The target was a rhodanese-like domain-containing protein, and the sequence used may represent just one domain of it. Its binding site spanned several helices and loops, where a hydrophobic patch was bordered by polar and charged side chains.

Target sequence: MADIVSASDLKAKIDAGEDFVLLNALGAEQFAQMHIPGSVNIPTDEVGKRAEKEIPEKNKLIVTYCASELCKASPQAASTLESMGYTNVKEFKGGLKGWEGAGYKLEGTDAS

The starting design was a 76-residue minibinder: MSEKVKKMIKEIVENIPGEELKEEFIELIKLYKEYSHKGSEESRRMAKKIRRKLLLFYPVKPEELFELLREVEKEN

Structure prediction before any mutation:
């Protein structure tokens, strides 16, 4: 449903300093372990409670991701955001695995 | 390992191609259990390296892997 962002497109947006939200949908513990630089963390099951105060602009570009293409957290977070009226939600389906596979650095206690 | 953990491992490795890679995954889970319970800085560092490898280099469902690792940490 949500449009898909490739690893190279996401890298380009980050490097350009584009004004968007990169949302890691994993649990807080998993976020601390590994995340893409510049991410914020809202676990999927907390999106309904936290999104409006943390992302007040409903037309803001939000790119959701989680661990890999096998991960359900990102599409579920994206769906919840859309149901709340967010109008510009996309996914990076490759997640942590796709980011690592493209040769880009991860941050966190497990990143090295 | 408990019967619960053994069942979880069996279900997770179904998506891993080849017996050699399955055995490698299982061995890493055993090592993770050992290092995650030792408490030293070196053991914690090793556990982190194993956790990273399990998530990034095997075709496993991340939510199932996370649950497995939590259960393994609870044993003992």
């Amino acid at each position: 449903m949500a449009d898909i962002v490739s690893a190279s497109d996401l890298k380009a947006k980050i490097d350009a300093g584009e004004d968007f939200v990169l949302l890691n949908a994993l649990g807080a513990e998993q976020f601390a372990q590994m995340h893409i630089p510049g991410s914020v963390n809202i676990p999927t099951d907390e999106v309904g409670k936290r999104a409006e105060k943390e992302i007040p602009e409903k037309n803001k570009l939000i790119v959701t991701y989680c661990a890999s293409e096998l991960c359900k957290a990102s599409p579920q977070a994206a769906s919840t955001l859309e149901s709340m009226g967010y109008t510009n939600v996309k996914e990076f389906k490759g997640g942590l695995k796709g980011w690592e596979g493209a040769g880009y650095k991860l941050e966190g206690t497990d990143a090295s | 390992m408990s019967e619960k953990v053994k069942k979880m491992i069996k279900e997770i490795v179904e998506n891993i191609p080849g017996e050699e890679l399955k055995e490698e995954f299982i061995e890493l889970i055993k090592l993770y259990k050992e290092y995650s319970h030792k408490g030293s800085e070196e053991s914690r560092r090793m556990a982190k390296k194993i956790r990273r490898k399990l998530l990034l280099f095997y075709p496993v469902k991340p939510e199932e892997l996370f649950e497995l690792l939590r259960e393994v940490e609870k044993e003992n």

All structures and binding outcomes described here came from computation, and none was measured.

The binder initially met the target through helices 3 and 4. On helix 3, L55 rested against target A67, and L56 against target M34, L96, K97 and E100. Binder R51 and R52 formed salt bridges with target D110 and E100, respectively. On helix 4, P62 lay against target A67, L70 and C71, E63 hydrogen-bonded to the backbone of target K72, and F66 covered target L26 and Q30. Each step mutated the template, meaning the best design so far, and was judged against it.

## Step 1: V72L

The V72L variant underperformed the template in predicted binding. Neither side chain at this helix 4 position made a lasting target contact, yet the binder shifted. It gained contacts, including F57 with target K97, and lost others, including R51 with target Q33 and P62 with target A67. The larger leucine may have acted indirectly, through the binder's own packing. It was not kept.

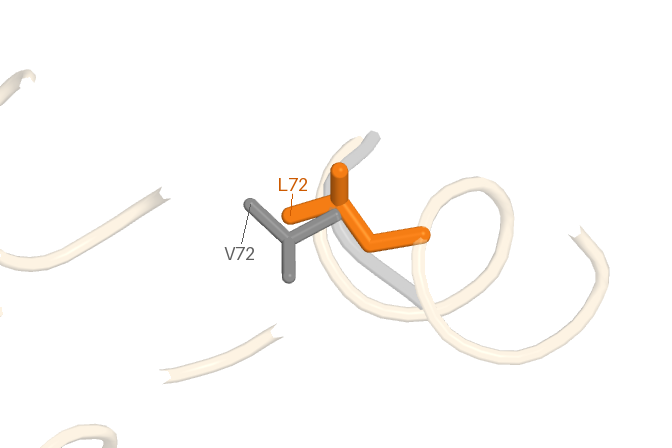
Binder V72L, with the old side chain gray and the new one orange; target residues, blue in close-ups, were too distant to draw. Only one of the repeated predictions is pictured each time, with dashes for its possible hydrogen bonds; the description keeps to bonds found in a majority of the models.

## Step 2: P59Y+V60H+F66L

P59Y+V60H+F66L likely made a far poorer binder than the template. Loop residues P59 and V60 had only grazed the target around L70, whereas F66 on helix 4 had covered target L26 and Q30. The variant could not be placed reliably and was dropped. Either a bulkier loop or the missing aromatic ring could have been responsible.

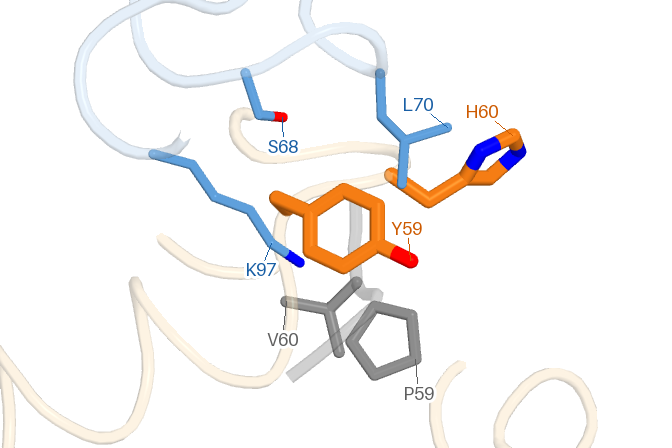
Binder P59Y and V60H, laid onto the earlier pose beside target S68, L70 and K97.

## Step 3: F57W+Y58F+P59Y

The F57W+Y58F+P59Y variant was predicted to bind much more weakly than the template. At the end of helix 3, F57 had lacked a stable target contact and Y58 had brushed target K97, as had P59 in the loop. No dependable bound arrangement emerged. Larger rings may have crowded the turn, but no single mutation could be blamed, and the template stood.

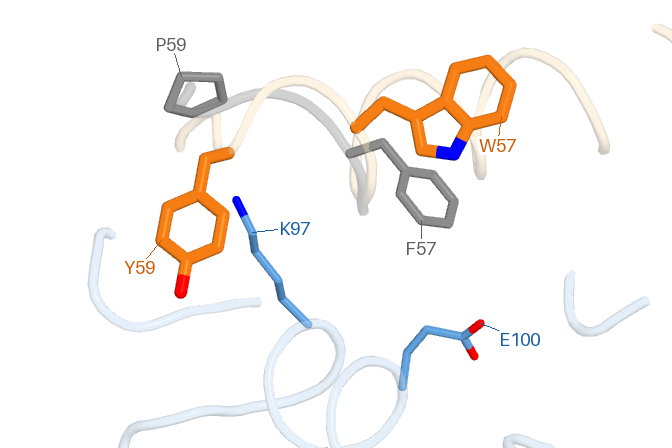
Binder F57W and P59Y, superimposed on the earlier pose near target K97 and E100.

## Step 4: V60T

For predicted binding, V60T was strongly detrimental. The loop valine had made only glancing contact with target L70, and the variant's position was uncertain. Threonine has nearly the same shape but replaces a methyl group with a hydroxyl, so added polarity may have unsettled the loop. The slight original contact did not explain so large a loss. Valine stayed.

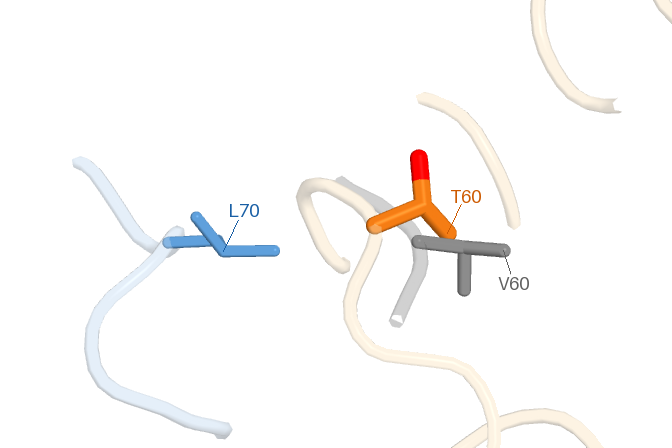
Binder V60T, laid onto the earlier pose next to target L70.

## Step 5: L55Y

Once L55Y was introduced, the design became a far weaker binder in the prediction. L55 on helix 3 had sat against target A67, and the tyrosine variant found no convincing fit. A space suited to leucine probably could not accommodate a long, rigid ring with a polar tip. Leucine was retained.

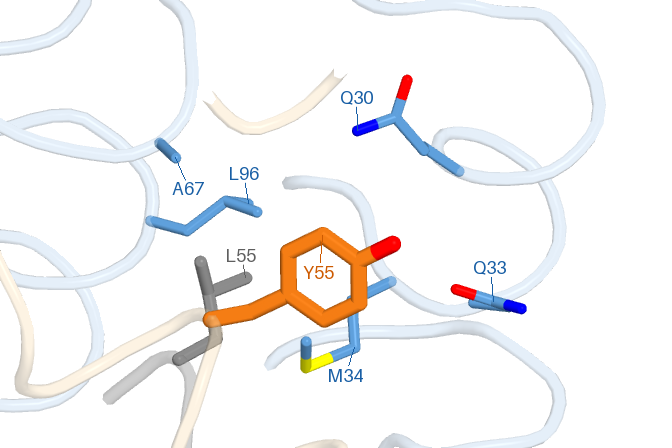
Binder L55Y among target Q30, Q33, M34, A67 and L96.

## Step 6: K48R

With K48R introduced, predicted affinity rose. The lysine on helix 3 had leaned against target T109 and D110. Arginine preserved those contacts and added a hydrogen bond to the backbone of T109. Its guanidinium group reaches farther and offers more hydrogen-bonding geometries than lysine's amine, which plausibly suited this target loop. The variant became the template.

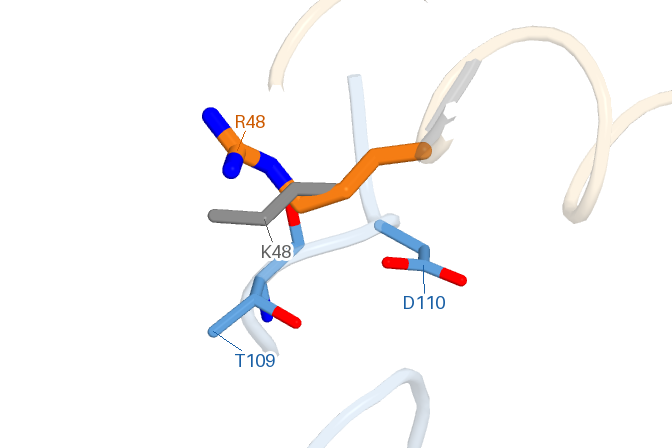
Binder K48R beside target T109 and D110.

## Step 7: R48Y

In computed binding, the R48Y variant fell far short of the template. Tyrosine replaced the arginine that had hydrogen-bonded to target T109, and the binder could no longer be positioned with confidence. A stiff, neutral ring was presumably a poor substitute for a flexible cation beside acidic target D110. R48 remained.

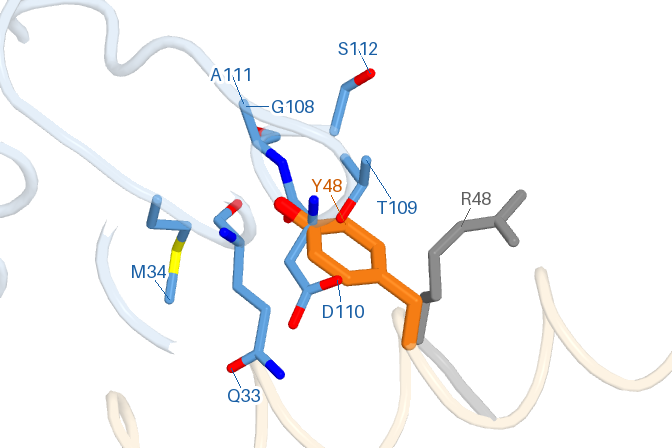
Binder R48Y, overlaid on the earlier pose with target Q33, M34 and G108 through S112.

## Step 8: R51K+L56D+V60M

R51K+L56D+V60M gave what was expected to be a much poorer binder. On helix 3, R51 had paired with target D110 and L56 had nestled against target M34 and L96, while loop residue V60 had skimmed target L70. The variant had no reliable placement and was discarded. Putting aspartate on a hydrophobic patch near target E100 looked especially costly, although its effect was not isolated.

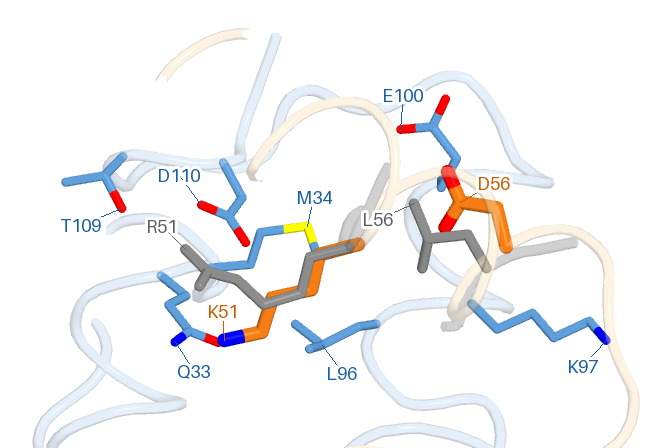
Binder L56D and R51K, laid onto the earlier pose near target residues including M34, L96, E100 and D110.

## Step 9: P62F

The P62F variant was modelled as binding far more weakly than the template. Near the start of helix 4, proline had fitted against target A67, L70 and C71; with phenylalanine, the bound arrangement was uncertain. Proline is compact and restrains the backbone, and either property may have mattered. It stayed in place.

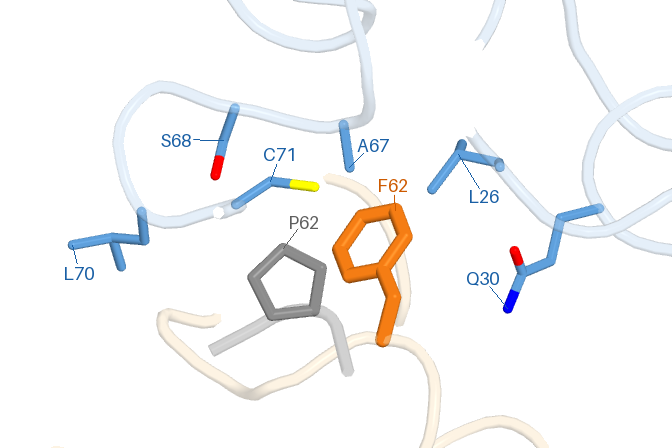
Binder P62F with target L26, Q30, A67, S68, L70 and C71.

## Step 10: R51M+K61W+R70N

As far as predicted binding went, R51M+K61W+R70N was highly detrimental. Methionine lost both R51's salt bridge to target D110 and its contact with target Q33. Neither W61 in the loop nor N70 on helix 4 engaged the target consistently. The binder shifted, bringing P59 onto target L70 but loosening contacts made by its own R48, L56 and P62. The lost charge pair was a plausible contributor, though not separable from the other changes. None was kept.

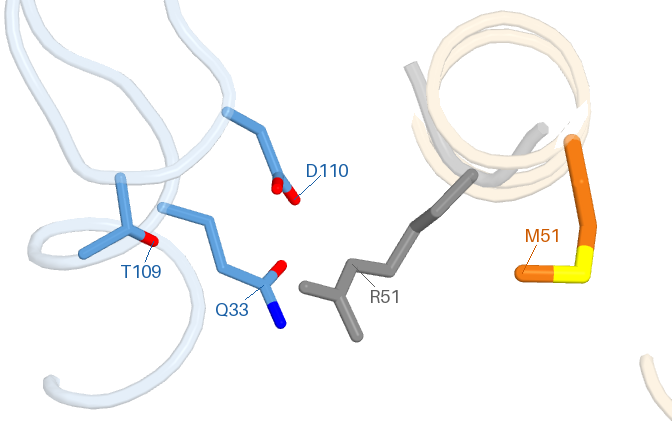
Binder R51M near target Q33, T109 and D110.

## Step 11: R48Y+K61M+F66T

Once R48Y+K61M+F66T was in place, predicted binding became much weaker. The mutations removed the arginine bonded to target T109, a loop lysine that had grazed target L70, and the ring covering target L26 and Q30. No trustworthy pose resulted. R48Y had been very damaging alone and could have sufficed here, so little was learned about its companions. The template was unchanged.

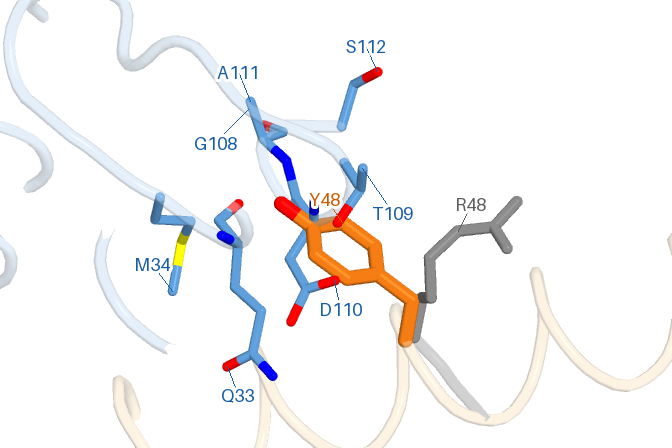
Binder R48Y, superimposed on the earlier pose beside target Q33, M34 and G108 through S112.

## Step 12: R48K+K61D+F66D

With R48K+K61D+F66D introduced, computed affinity fell sharply. The binder adopted a different pose in which none of these positions held onto the target, giving up their contacts with target T109, D110, L26 and Q30. Because lysine at position 48 had been compatible with the starting pose, suspicion fell on the aspartates, particularly the one replacing hydrophobic F66. The variant was set aside.

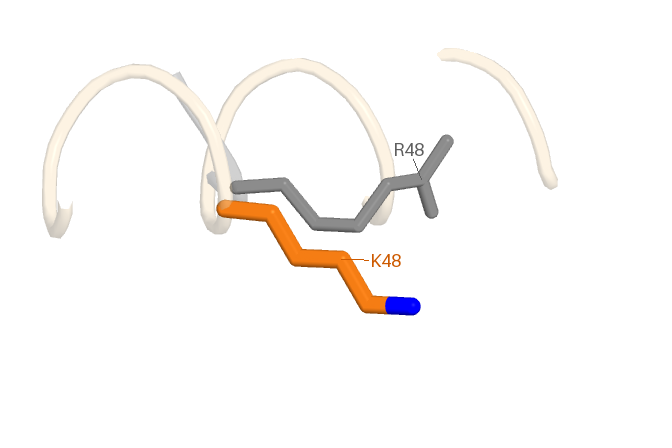
Binder R48K, with the old binder laid onto the new pose and no target residue near enough to draw.

## Step 13: R51N

The R51N variant was predicted to underperform the template by a wide margin. R51 had reached from helix 3 to target Q33 and D110, and without it the binder had no well-defined placement. Asparagine is polar but short and uncharged, suggesting that polarity alone was insufficient here. Arginine was retained.

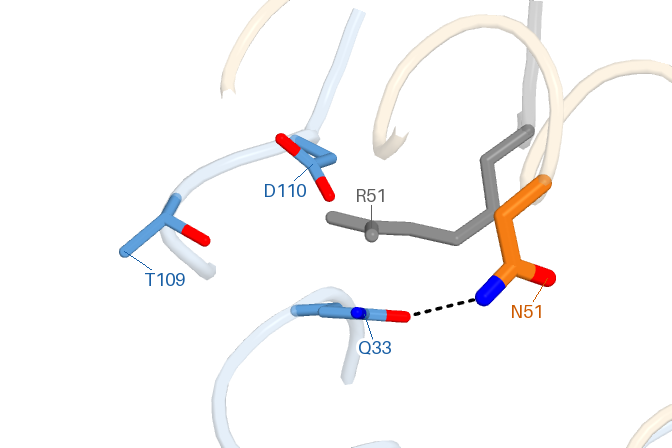
Binder R51N beside target Q33, T109 and D110.

## Step 14: R48E

R48E was expected to make a poorer binder than the template. The arginine's contacts with target T109 and D110 disappeared, and glutamate found no regular partner in the different pose that resulted. Repulsion from D110 may have compounded the loss of the hydrogen bond, although the penalty was smaller than with tyrosine, so charge was unlikely to be the whole explanation. R48 stayed.

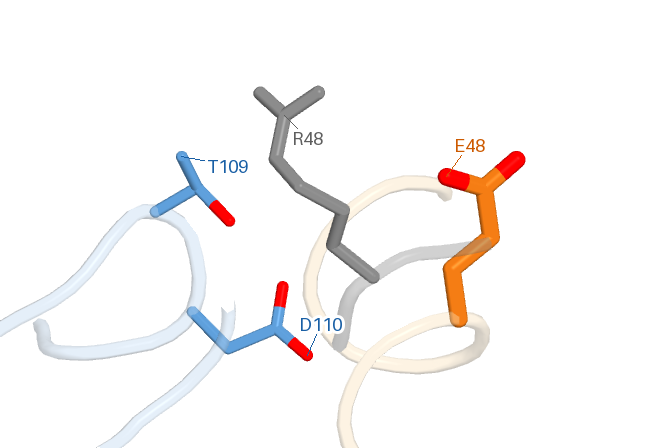
Binder R48E with target T109 and D110.

## Step 15: R70Q

The R70Q variant was computed to bind much more weakly than the template. Neither arginine nor glutamine at this helix 4 position made a persistent target contact, yet the binder took up a different pose. The contacts did not explain this result, and the mutation was dropped.

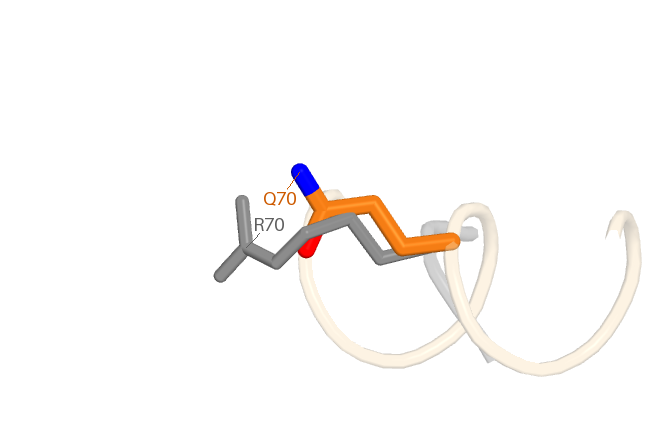
Binder R70Q, with the old binder overlaid on the new pose and no target residue within drawing range.

## Step 16: P59A

For predicted binding, P59A was beneficial. The loop proline had brushed target L70 and K97, and alanine only skimmed target S68, L70 and C71. Elsewhere, however, a shift in pose let binder V60 form a backbone-to-backbone hydrogen bond with target K72, while L55 reached target M34 and F57 met target K97. In exchange, binder R48, L56 and P62 stopped resting against target T109, E100 and A67, respectively.

Removing proline's ring may have freed the loop to align its backbone with the target's, a reminder that a mutation can act through its neighbours. P59A joined K48R in the template.

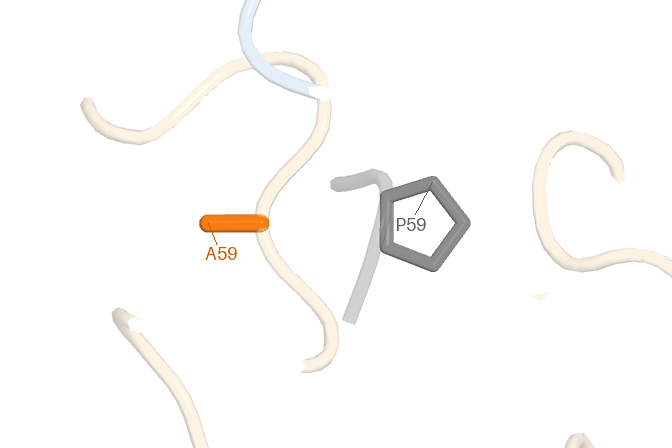
Binder P59A, with the old binder laid onto the new pose and no target residue close enough to show.

## Step 17: R51L

Once R51L was introduced, the design became a much weaker binder in the model. The contact with target Q33 and the salt bridge to target D110 were lost, and leucine made no lasting contact in the different pose. Together with the asparagine result, this suggested that the helix 3 position needed arginine's reach and charge. The template stood.

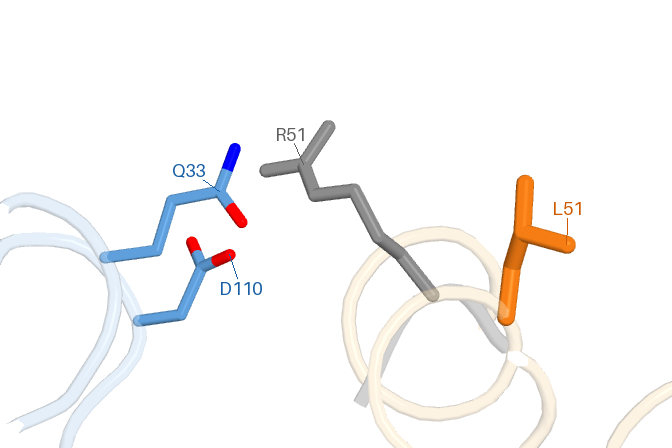
Binder R51L near target Q33 and D110.

## Step 18: F57Y+K61E+F66Q

With F57Y+K61E+F66Q introduced, predicted affinity rose. Y57 on helix 3 maintained the contact with target K97. In the loop, K61 had lacked a steady partner, whereas E61 lightly touched target K72 and Q76. On helix 4, Q66 kept F66's contact with target Q30 and also lay against target E29, forming a hydrogen bond to it. Binder L55 gained contact with target Q30, while P62 met target A73 and hydrogen-bonded through its backbone to Q30.

Glutamine's amide plausibly suited this polar edge, and glutamate may have complemented the positive charge of target K72. No mutation could be credited individually, and all three were carried forward.

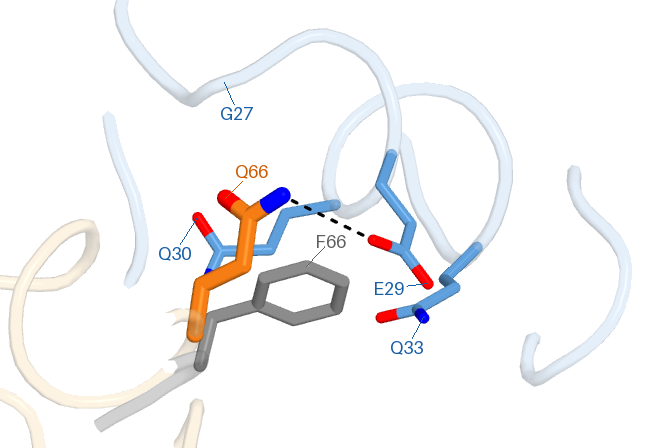
Binder F66Q beside target G27, E29, Q30 and Q33.

## The resulting design

The best design carried K48R+F57Y+P59A+K61E+F66Q and had this sequence: MSEKVKKMIKEIVENIPGEELKEEFIELIKLYKEYSHKGSEESRRMARKIRRKLLLYYAVEPEELQELLREVEKEN

It was predicted to bind far better than the starting design, with a confidently modelled interface. That interface also included binder P17 against target L70 and a salt bridge from binder R70 to target E29.

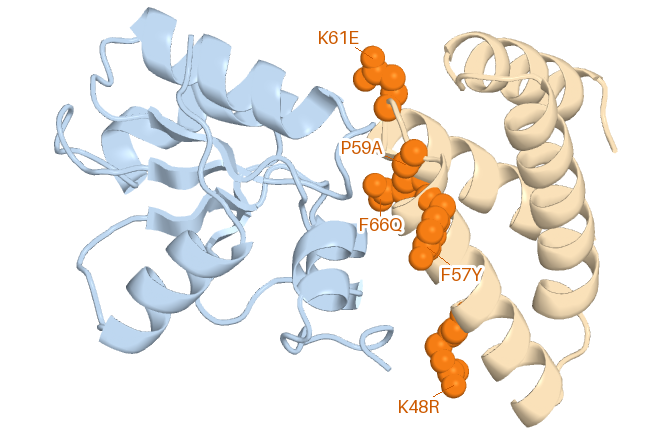
The whole final complex, with the target pale blue, the binder pale orange and side chains that differ from the start as orange spheres.

## What the predictions favored

The predictions favored a hydrophobic centre flanked by charge pairs. Binder leucines 55 and 56 covered the patch around target M34, A67 and L96, while arginines 51 and 52 paired with target D110 and E100. Every variant replacing R51 fared much worse; R52 was never varied. Arginine was also the best residue tried at binder positions 48 and 70, although R48 made no steady contact in the final complex.

Around the binder's turn, the preferred combination was an aromatic residue at 57 against target K97, alanine at 59, valine at 60 with its backbone bonded to target K72, and compact proline at 62. Glutamate at 61 and glutamine at 66 suited the polar rim, at least in company with Y57.

The predictions argued against large rings at binder positions 48, 55 and 62, an acid at 48, threonine at 60, and removing the charge at 51 or 70. Aspartate at 56 or 66 also looked best avoided, though that evidence came only from combined mutations.